The starting design is a nanobody that sits with all three of its CDR loops against an ArsR-type helix-turn-helix protein from Actinomycetes.

Target sequence: MTLTRAERIELLQAVADPVRWAVLEELADTTKCVCDIRKRVPVPANLLSYHLKVLRDTGLVTATRRGRWIDYALADDARRLMHAALPGGPAEGPA

Starting nanobody: QVQLVETGGGSVQAGDSLTLSCAASERGVRIYAMGWYRQVPGKEREPVAALGIYYPFINYADSVEGRFTISRDNAKNTMYLRMSSLKPEDTAVYYCAAYAVDRGLTFSAYWGQGTQVTVSS

Folding the sequences together gives this model.
Amino acid sequence: MTLTRAERIELLQAVADPVRWAVLEELADTTKCVCDIRKRVPVPANLLSYHLKVLRDTGLVTATRRGRWIDYALADDARRLMHAALPGGPAEGPA
Amino acid sequence: QVQLVETGGGSVQAGDSLTLSCAASERGVRIYAMGWYRQVPGKEREPVAALGIYYPFINYADSVEGRFTISRDNAKNTMYLRMSSLKPEDTAVYYCAAYAVDRGLTFSAYWGQGTQVTVSS
């Protein structure tokens, strides 16, 4: 299934924030907890949680509970989704 | 660079209200969030309230929720903390914080010098 235009716009809006962009870069190659993300992105923990929720809700990151910690990682298809969201991306194929 | 000027601290009685102000002036960076922290001698600085500049994020510490209100006047580039129903345990130095990013996506936090709030029984 291809993404709808609204879903593509939502994905691009999720990426186009400087905090969320930086979070995606921090998660590009590794799983991190909130405290490790905050070492490079010094925002209040609850603000970071807000941004992580936006990224989770759009399917770009995943969260896994590990005891009292939550580990965040890029979703397996996050790069594919971001590429597919671009205007003029791959033509819609047969649905 | 961000300069933060805090005003509004002082001494009040329990049950009173007080409003803190934090005027920001930034150059070469964009502030995307601001907040208030407080510190009691011998303890670590703790968060009180925060807001996002460009998104609907407002957060309060459990101990102040329902009593404190954080807000911002965009035209004046000033953040406020309205503190009502003050208690002796709210006594602390209150710090304004600003979270900013430059064009190279370097993230920094900036702090005010602090303003004392004292609440007497």
């Amino acid at each position: 299934m291809t993404l709808t235009r609204a879903e593509r716009i939502e994905l691009l809006q999720a990426v186009a924030d400087p905090v969320r962009w930086a979070v995606l870069e921090e998660l590009a190659d590794t799983t991190k907890c909130v405290c490790d993300i905050r070492k490079r992105v010094p925002v209040p923990a609850n603000l970071l949680s807000y941004h992580l929720k936006v990224l989770r809700d759009t399917g770009l990151v995943t969260a896994t509970r590990r005891g009292r910690w939550i580990d965040y990682a890029l979703a397996d298809d996050a790069r594919r989704l971001m590429h597919a969201a671009l205007p003029g991306g791959p033509a819609e194929g047969p649905a | 660079q961000v300069q933060l000027v805090e005003t509004g601290g002082g001494s009040v009685q329990a049950g009173d209200s007080l409003t803190l102000s934090c005027a920001a002036s930034e150059r070469g960076v964009r502030i995307y969030a601001m907040g208030w922290y407080r510190q009691v001698p011998g303890k670590e600085r703790e968060p009180v309230a925060a807001l996002g500049i460009y998104y609907p994020f407002i957060n309060y510490a459990d101990s102040v929720e329902g009593r404190f209100t954080i807000s911002r006047d965009n035209a004046k580039n000033t953040m406020y903390l309205r503190m009502s129903s003050l208690k002796p345990e709210d006594t602390a130095v209150y710090y304004c914080a600003a979270y900013a990013v430059d064009r190279g996506l370097t993230f920094s936090a900036y702090w005010g010098q602090g303003t004392q709030v004292t609440v007497s029984s």

Residues are numbered sequentially along each chain, not by an antibody scheme. In the binder's CDR1, R30 rests on target P18, and Y32 on target V19, V43 and L47. In CDR2, Y55 and F57 lie against target L47 and Y50, while N59 reaches target N46. In CDR3, Y99 meets target P44, and V101, L105 and F107 gather around target P18.

Every structure and binding outcome here is computed, not measured. Each step modifies the best design so far, and its substitutions are kept only if the prediction improves.

Q: Binder Y55 touches target D17, L47 and Y50 and hydrogen-bonds to H51. Binder N59 hydrogen-bonds to target N46, and binder T106 has no steady partner. Does the Y55F, N59D, T106R variant gain or lose affinity?

A: It gains a great deal of predicted affinity and becomes the best design so far. F55 keeps target L47, Y50 and H51 but gives up D17 and the hydrogen bond. D59 still bonds to target N46, and R106 makes no steady contact. The tyrosine hydroxyl may not have repaid the cost of burying it, though the three substitutions cannot be separated.

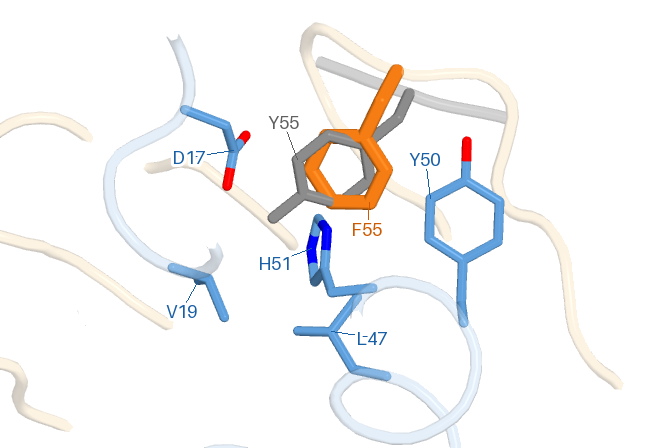
Y55F, with the old side chain gray, the new one orange, and target D17, V19, L47, Y50 and H51 blue. The close-ups each come from a single predicted structure, whose polar contacts are dashed; some don't hold up in repeat predictions, and the text doesn't count them.

Q: Binder Y32 contacts target V19, V43 and L47, F57 covers target N46, L47 and Y50, and D59 bonds to target N46. What's the effect of Y32W, F57S and D59Y on binding?

A: Strongly negative, in the prediction. No reliable pose emerges. Plausibly, serine leaves a gap where a ring was, while the two larger residues crowd their sites.

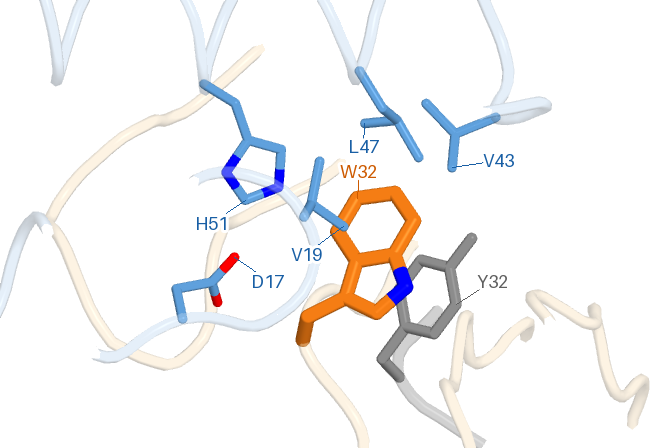
Y32W beside target V19, V43 and L47.

Q: Binder R30 grazes target P18, F57 lies on the helix carrying target L47, and F107 nestles among target P18, V19, A22, V41, P42 and V43. Could R30N, F57S and F107Y boost binding?

A: No, predicted binding falls sharply, and the binder's placement is uncertain. Besides removing the ring at 57, this step brings a hydroxyl to a nonpolar pocket, where it may find no partner.

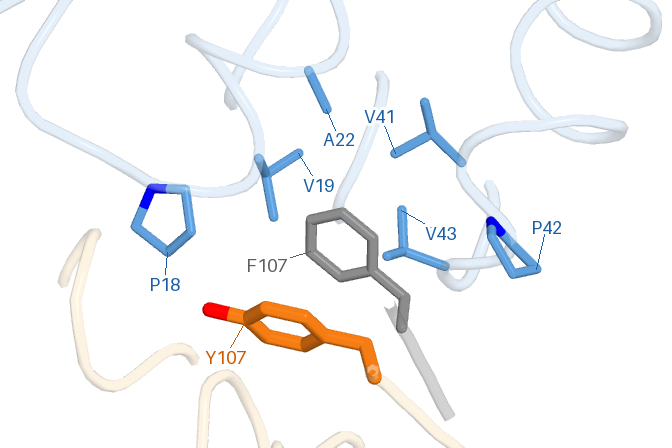
F107Y, laid onto the earlier design's pose, among target P18, V19, A22 and V41 to V43.

Q: Binder A33 and P56 only brush target L47 and Y50, respectively, while D59 bonds to target N46. Is affinity gained or lost with A33W, P56M and D59T?

A: Much is lost, as computed. There is no trustworthy pose to explain why, though tryptophan may be too bulky here and threonine may fall short of target N46.

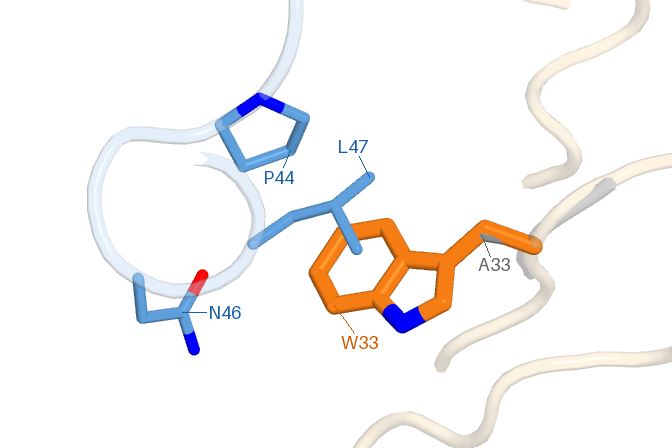
A33W near target P44, N46 and L47.

Q: Binder Y99 rests on target P44, while A33 and P56 skim target L47 and Y50. What do A33F, P56F and Y99L do to binding?

A: Weaken it, the prediction says. F33 packs against target L47, L99 moves to target V43, and F56 still only skims target Y50. Binder Y32 picks up target P18 and a hydrogen bond to D17, but F107 loses target A22, V41 and P42. The new contacts may come at the price of unseating CDR3.

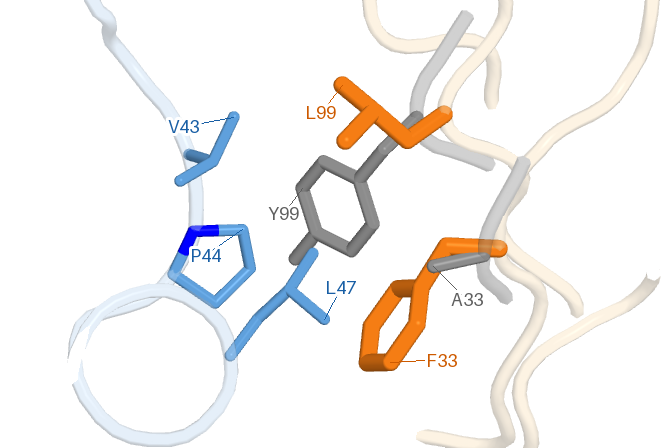
Y99L and A33F with target V43, P44 and L47.

Q: Binder Y32 spans target V19, V43 and L47, A33 grazes that same L47, and D59 bonds to target N46. Could Y32H, A33Y and D59T strengthen binding?

A: No, they are expected to reduce it. H32 touches target P18 and V19 and hydrogen-bonds to H51, and Y33 reaches target P44 and L47. T59 hardly meets target N46, and that lost bond may outweigh the additions.

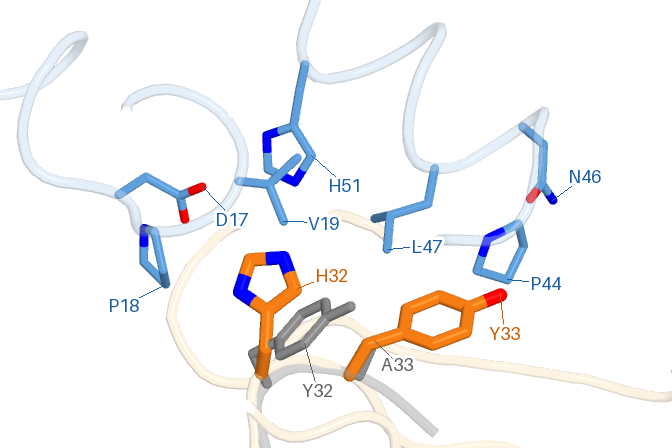
Y32H and A33Y with target P18, V19, P44, L47 and H51.

Q: Binder F55 contacts target L47, Y50 and H51, P56 brushes target Y50, and F57 covers target N46, L47 and Y50. Does the F55Y, P56G, F57Y variant gain or lose affinity?

A: It loses heavily in the prediction, with no dependable pose. Two added hydroxyls need partners, and trading rigid proline for flexible glycine may loosen the loop.

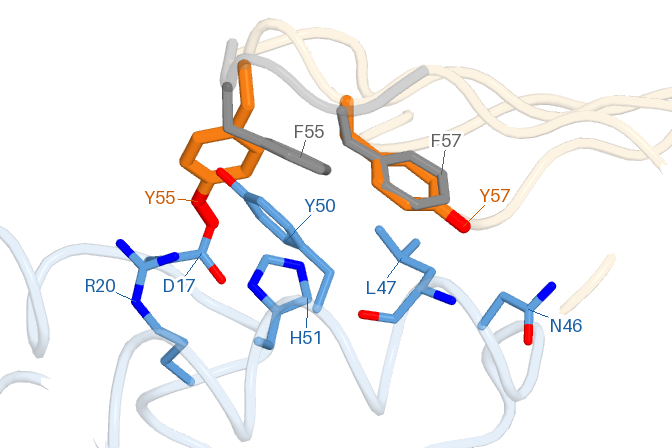
F55Y and F57Y facing target D17, N46, L47, Y50 and H51.

Q: Binder F55 leans on target L47, Y50 and H51, D59 on target N46, and V101 on target P18. What's the effect of F55L, D59Q and V101T?

A: Very negative for computed binding, and the pose is unresolved. The longer glutamine might misplace the bond to target N46, and threonine brings polarity to a nonpolar contact.

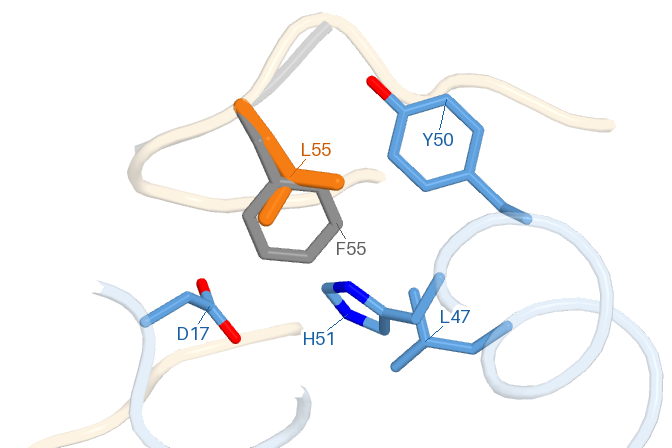
F55L beside target D17, L47, Y50 and H51.

Q: Binder F55 sits by target Y50, L105 touches target P18 and W21, and F107 fills the pocket between target V19 and P42. Could F55S, L105F and F107D boost affinity?

A: No, modelled affinity drops steeply, and no convincing complex forms. Aspartate is a natural suspect, since burying a charge among nonpolar side chains is costly.

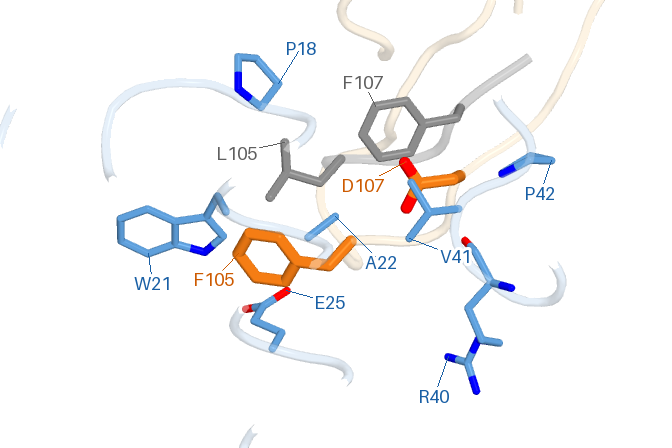
F107D and L105F with target P18, W21, A22, V41 and P42.

Q: The same binder trio, F55, L105 and F107, meets target Y50, W21 and the nonpolar pocket, respectively. Do F55Q, L105I and F107W raise or lower affinity?

A: They lower predicted affinity greatly. The pose is too doubtful for contacts to explain the loss, although polar glutamine may be a poor stand-in for a hydrophobic residue.

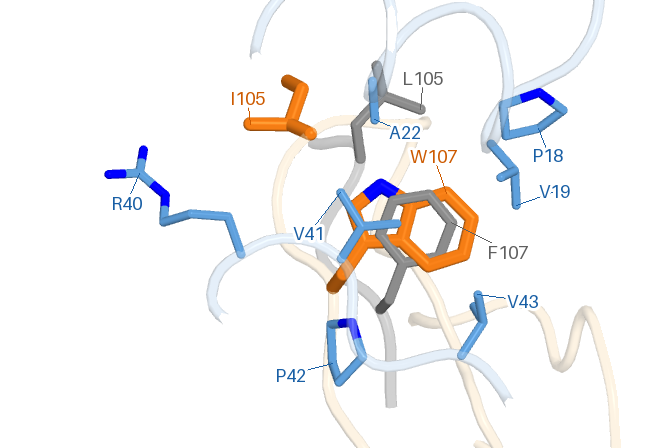
F107W and L105I with target P18, V19, A22 and R40 to V43.

Q: Binder F55 lies against target L47, Y50 and H51, and P56 just reaches that Y50. What's the effect of F55Y and P56G with F57 left alone?

A: Strongly negative, as computed. Y55 hydrogen-bonds to target D17 and keeps Y50 and H51 but loses L47, while G56 has no steady contact. A new hydrogen bond does not guarantee a gain: the hydroxyl, the looser backbone or both may cost more than it returns.

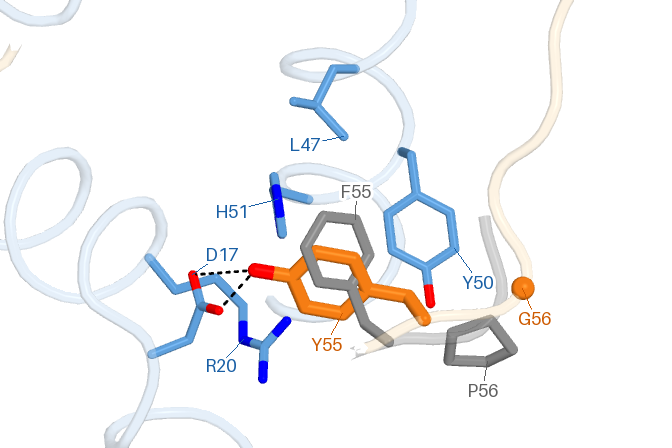
F55Y and P56G near target D17, R20, L47, Y50 and H51.

Q: Binder F55 touches target L47, Y50 and H51, L105 touches target P18 and W21, and F107 occupies its pocket. Could F55N, L105F and F107W improve binding?

A: No, it is predicted to be far weaker. W107 keeps the pocket contacts, binder Y32 adds target P18, and Y99 adds target P42 and V43. However, N55 retains only target Y50, F105 loses steady contact, and V101 leaves target P18. The larger rings may disturb how the rest of CDR3 lies.

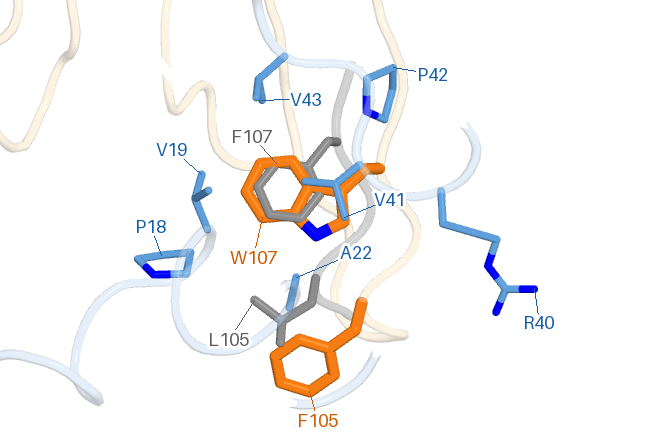
F107W and L105F among target P18, V19, A22 and R40 to V43.

Q: Binder A33 grazes target L47, and F55 and F57 both press on target L47 and Y50. Does the A33V, F55M, F57E variant gain or lose affinity?

A: It loses by a wide computed margin and cannot be placed with confidence. Charged glutamate probably suits this leucine and tyrosine surface poorly.

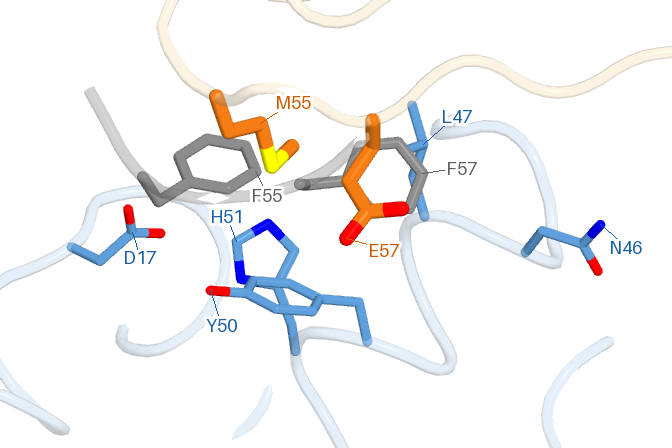
F55M and F57E facing target N46, L47, Y50 and H51.

Q: Binder Y32 covers target V19, V43 and L47, A33 brushes that L47, and D59 bonds to target N46. What's the effect of Y32E, A33I and D59S?

A: Sharply negative for predicted binding, with no settled pose. A charge beside hydrophobic residues could be responsible, as could the shorter reach of serine.

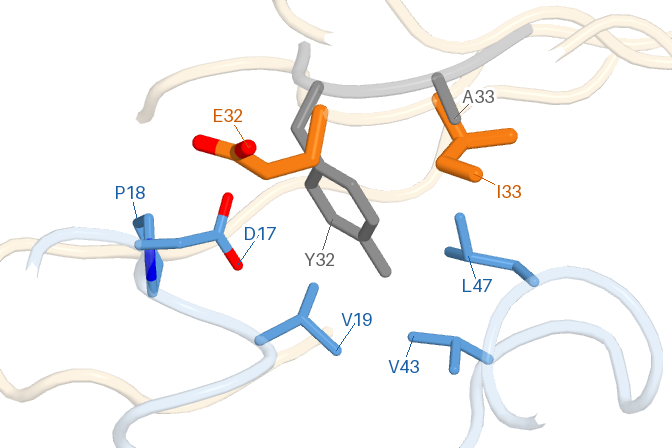
Y32E and A33I with target P18, V19, V43 and L47.

Q: Binder A33 skims target L47, F57 lies across target N46, L47 and Y50, and Y99 rests on target P44. Could A33P, F57I and Y99N tighten binding?

A: No, binding is expected to be much weaker, and the modelled complex is unreliable. Proline may strain the backbone, and isoleucine may not cover the target helix the way a flat ring does.

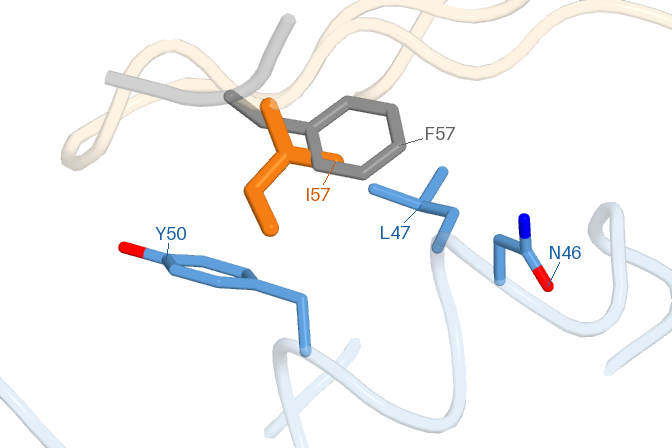
F57I against target N46, L47 and Y50.

Q: Binder Y32 rests on target V19, V43 and L47, binder Y54 has no steady contact, and F55 meets target L47, Y50 and H51. Does the Y32I, Y54G, F55I variant gain or lose affinity?

A: It gains predicted affinity and becomes the best design so far. I32 only grazes target P18, V19 and V43, I55 holds just target Y50, and binder P56 now settles against that Y50 too. These mostly lighter contacts do not explain the gain. Glycine may let CDR2 relax, but that is a guess.

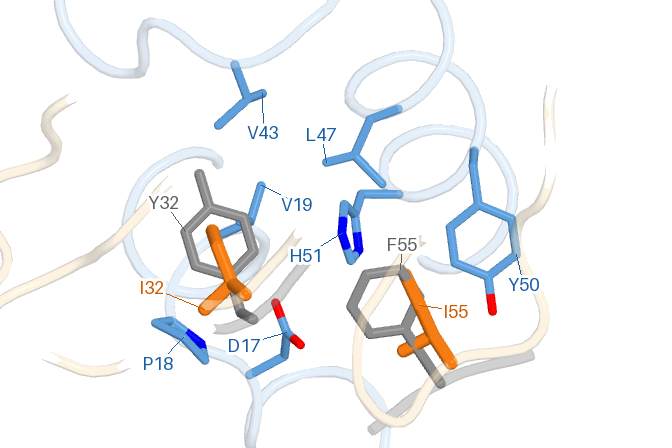
F55I and Y32I with target P18, V19, V43, L47, Y50 and H51.

Q: Binder F57 covers target N46, L47 and Y50, Y99 meets target P44, and F107 touches target P18, V19, A22, V41 and P42. What's the effect of F57P, Y99M and F107P?

A: Heavily negative in the prediction, with no credible pose. Three aromatic rings go at once, probably stripping away much of the packing, and the two prolines may also bend their loops.

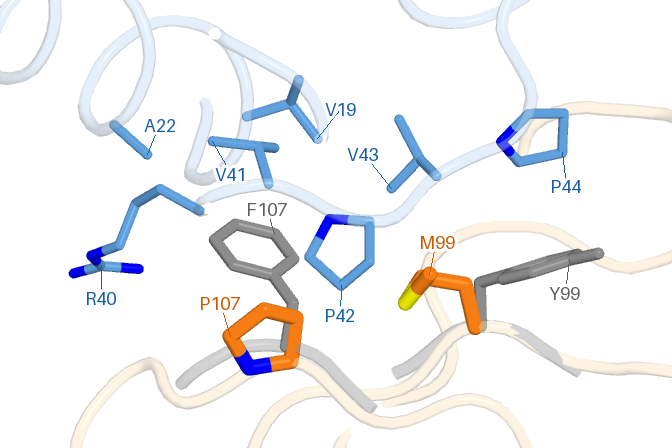
F107P and Y99M, laid onto the earlier design's pose, with target V19, A22 and R40 to P44.

Q: Binder A33 brushes target L47, and F107 sits among target P18, V19, A22, V41 and P42. Could A33V and F107L boost binding?

A: No, computed binding is far weaker. V33 packs against target L47, but L107 keeps only target V19. Binder L105 also loses target P18 and A22, and binder P56 loses target Y50. Leucine is hydrophobic, yet it seems too small to fill the pocket and hold the neighboring residues in place.

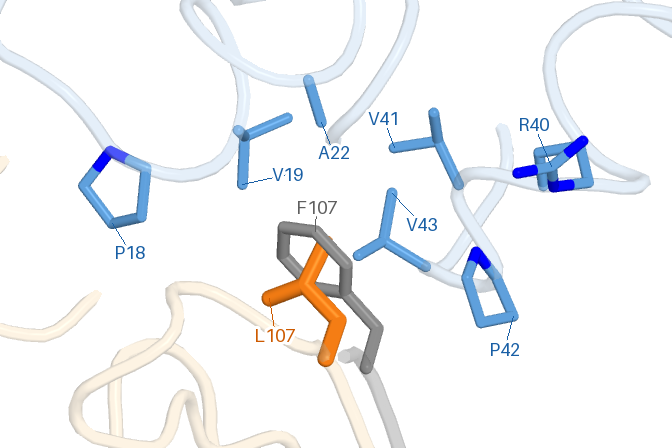
F107L among target P18, V19, A22 and R40 to V43.

Q: Binder A33 grazes target L47, and Y99 leans on target P44. Is affinity gained or lost with A33Y and Y99T?

A: Predicted affinity is gained, and this becomes the best design so far. Y33 covers target P44 and L47, T99 meets target V43 and P44, and F107 regains target V43. Binder P56 no longer packs against target Y50, and D59 keeps only its hydrogen bond to target N46. The smaller residue at 99 may make room for the ring at 33. That would fit the earlier loss when A33Y came with Y99 still in place, though other substitutions accompanied it then.

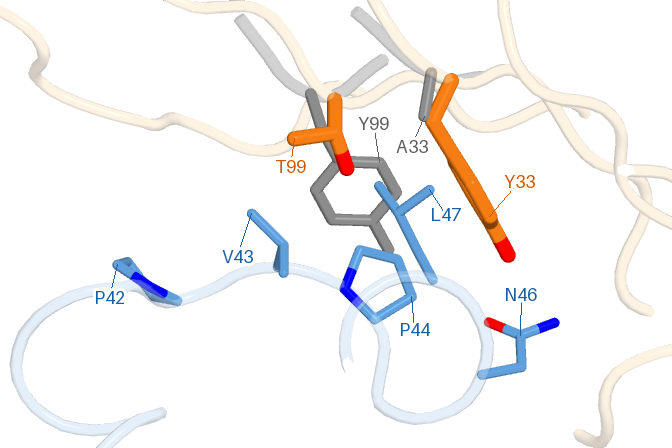
Y99T and A33Y with target P42, V43, P44, N46 and L47.

That design is the best overall. It carries Y32I, A33Y, Y54G, Y55I, N59D, Y99T and T106R, has a confidently modelled interface, and is predicted to bind far better than the start.

Final nanobody: QVQLVETGGGSVQAGDSLTLSCAASERGVRIIYMGWYRQVPGKEREPVAALGIGIPFIDYADSVEGRFTISRDNAKNTMYLRMSSLKPEDTAVYYCAATAVDRGLRFSAYWGQGTQVTVSS

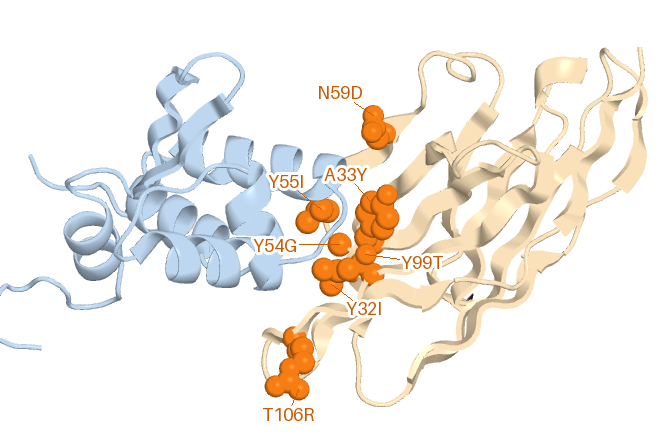
The whole final complex, with the target pale blue, the binder pale orange, and side chains that differ from the start as orange spheres.

On this target, the predictions favor a mostly hydrophobic binder surface with closely fitted side chains. In CDR3, they favor phenylalanine at 107, in the pocket of target P18, V19, A22 and V41 to V43. Every step that replaces it fares far worse, although none changes it alone. Beside it, the aliphatic binder residues V101 and L105 cover target P18, with L105 extending to target W21 and A22.

Against the helix bearing target N46, L47 and Y50, they favor phenylalanine at binder position 57, a nonpolar residue such as isoleucine or phenylalanine at 55, and a short hydrogen-bonding side chain such as aspartate at 59. Over target V43, P44 and L47, they favor tyrosine at binder position 33 paired with a small threonine at 99.

The predictions argue against charged or polar residues at binder positions 55, 57 and 107, against giving up the rings at 57 and 107 or the hydrogen bond to target N46, and against adding bulk without making room for it.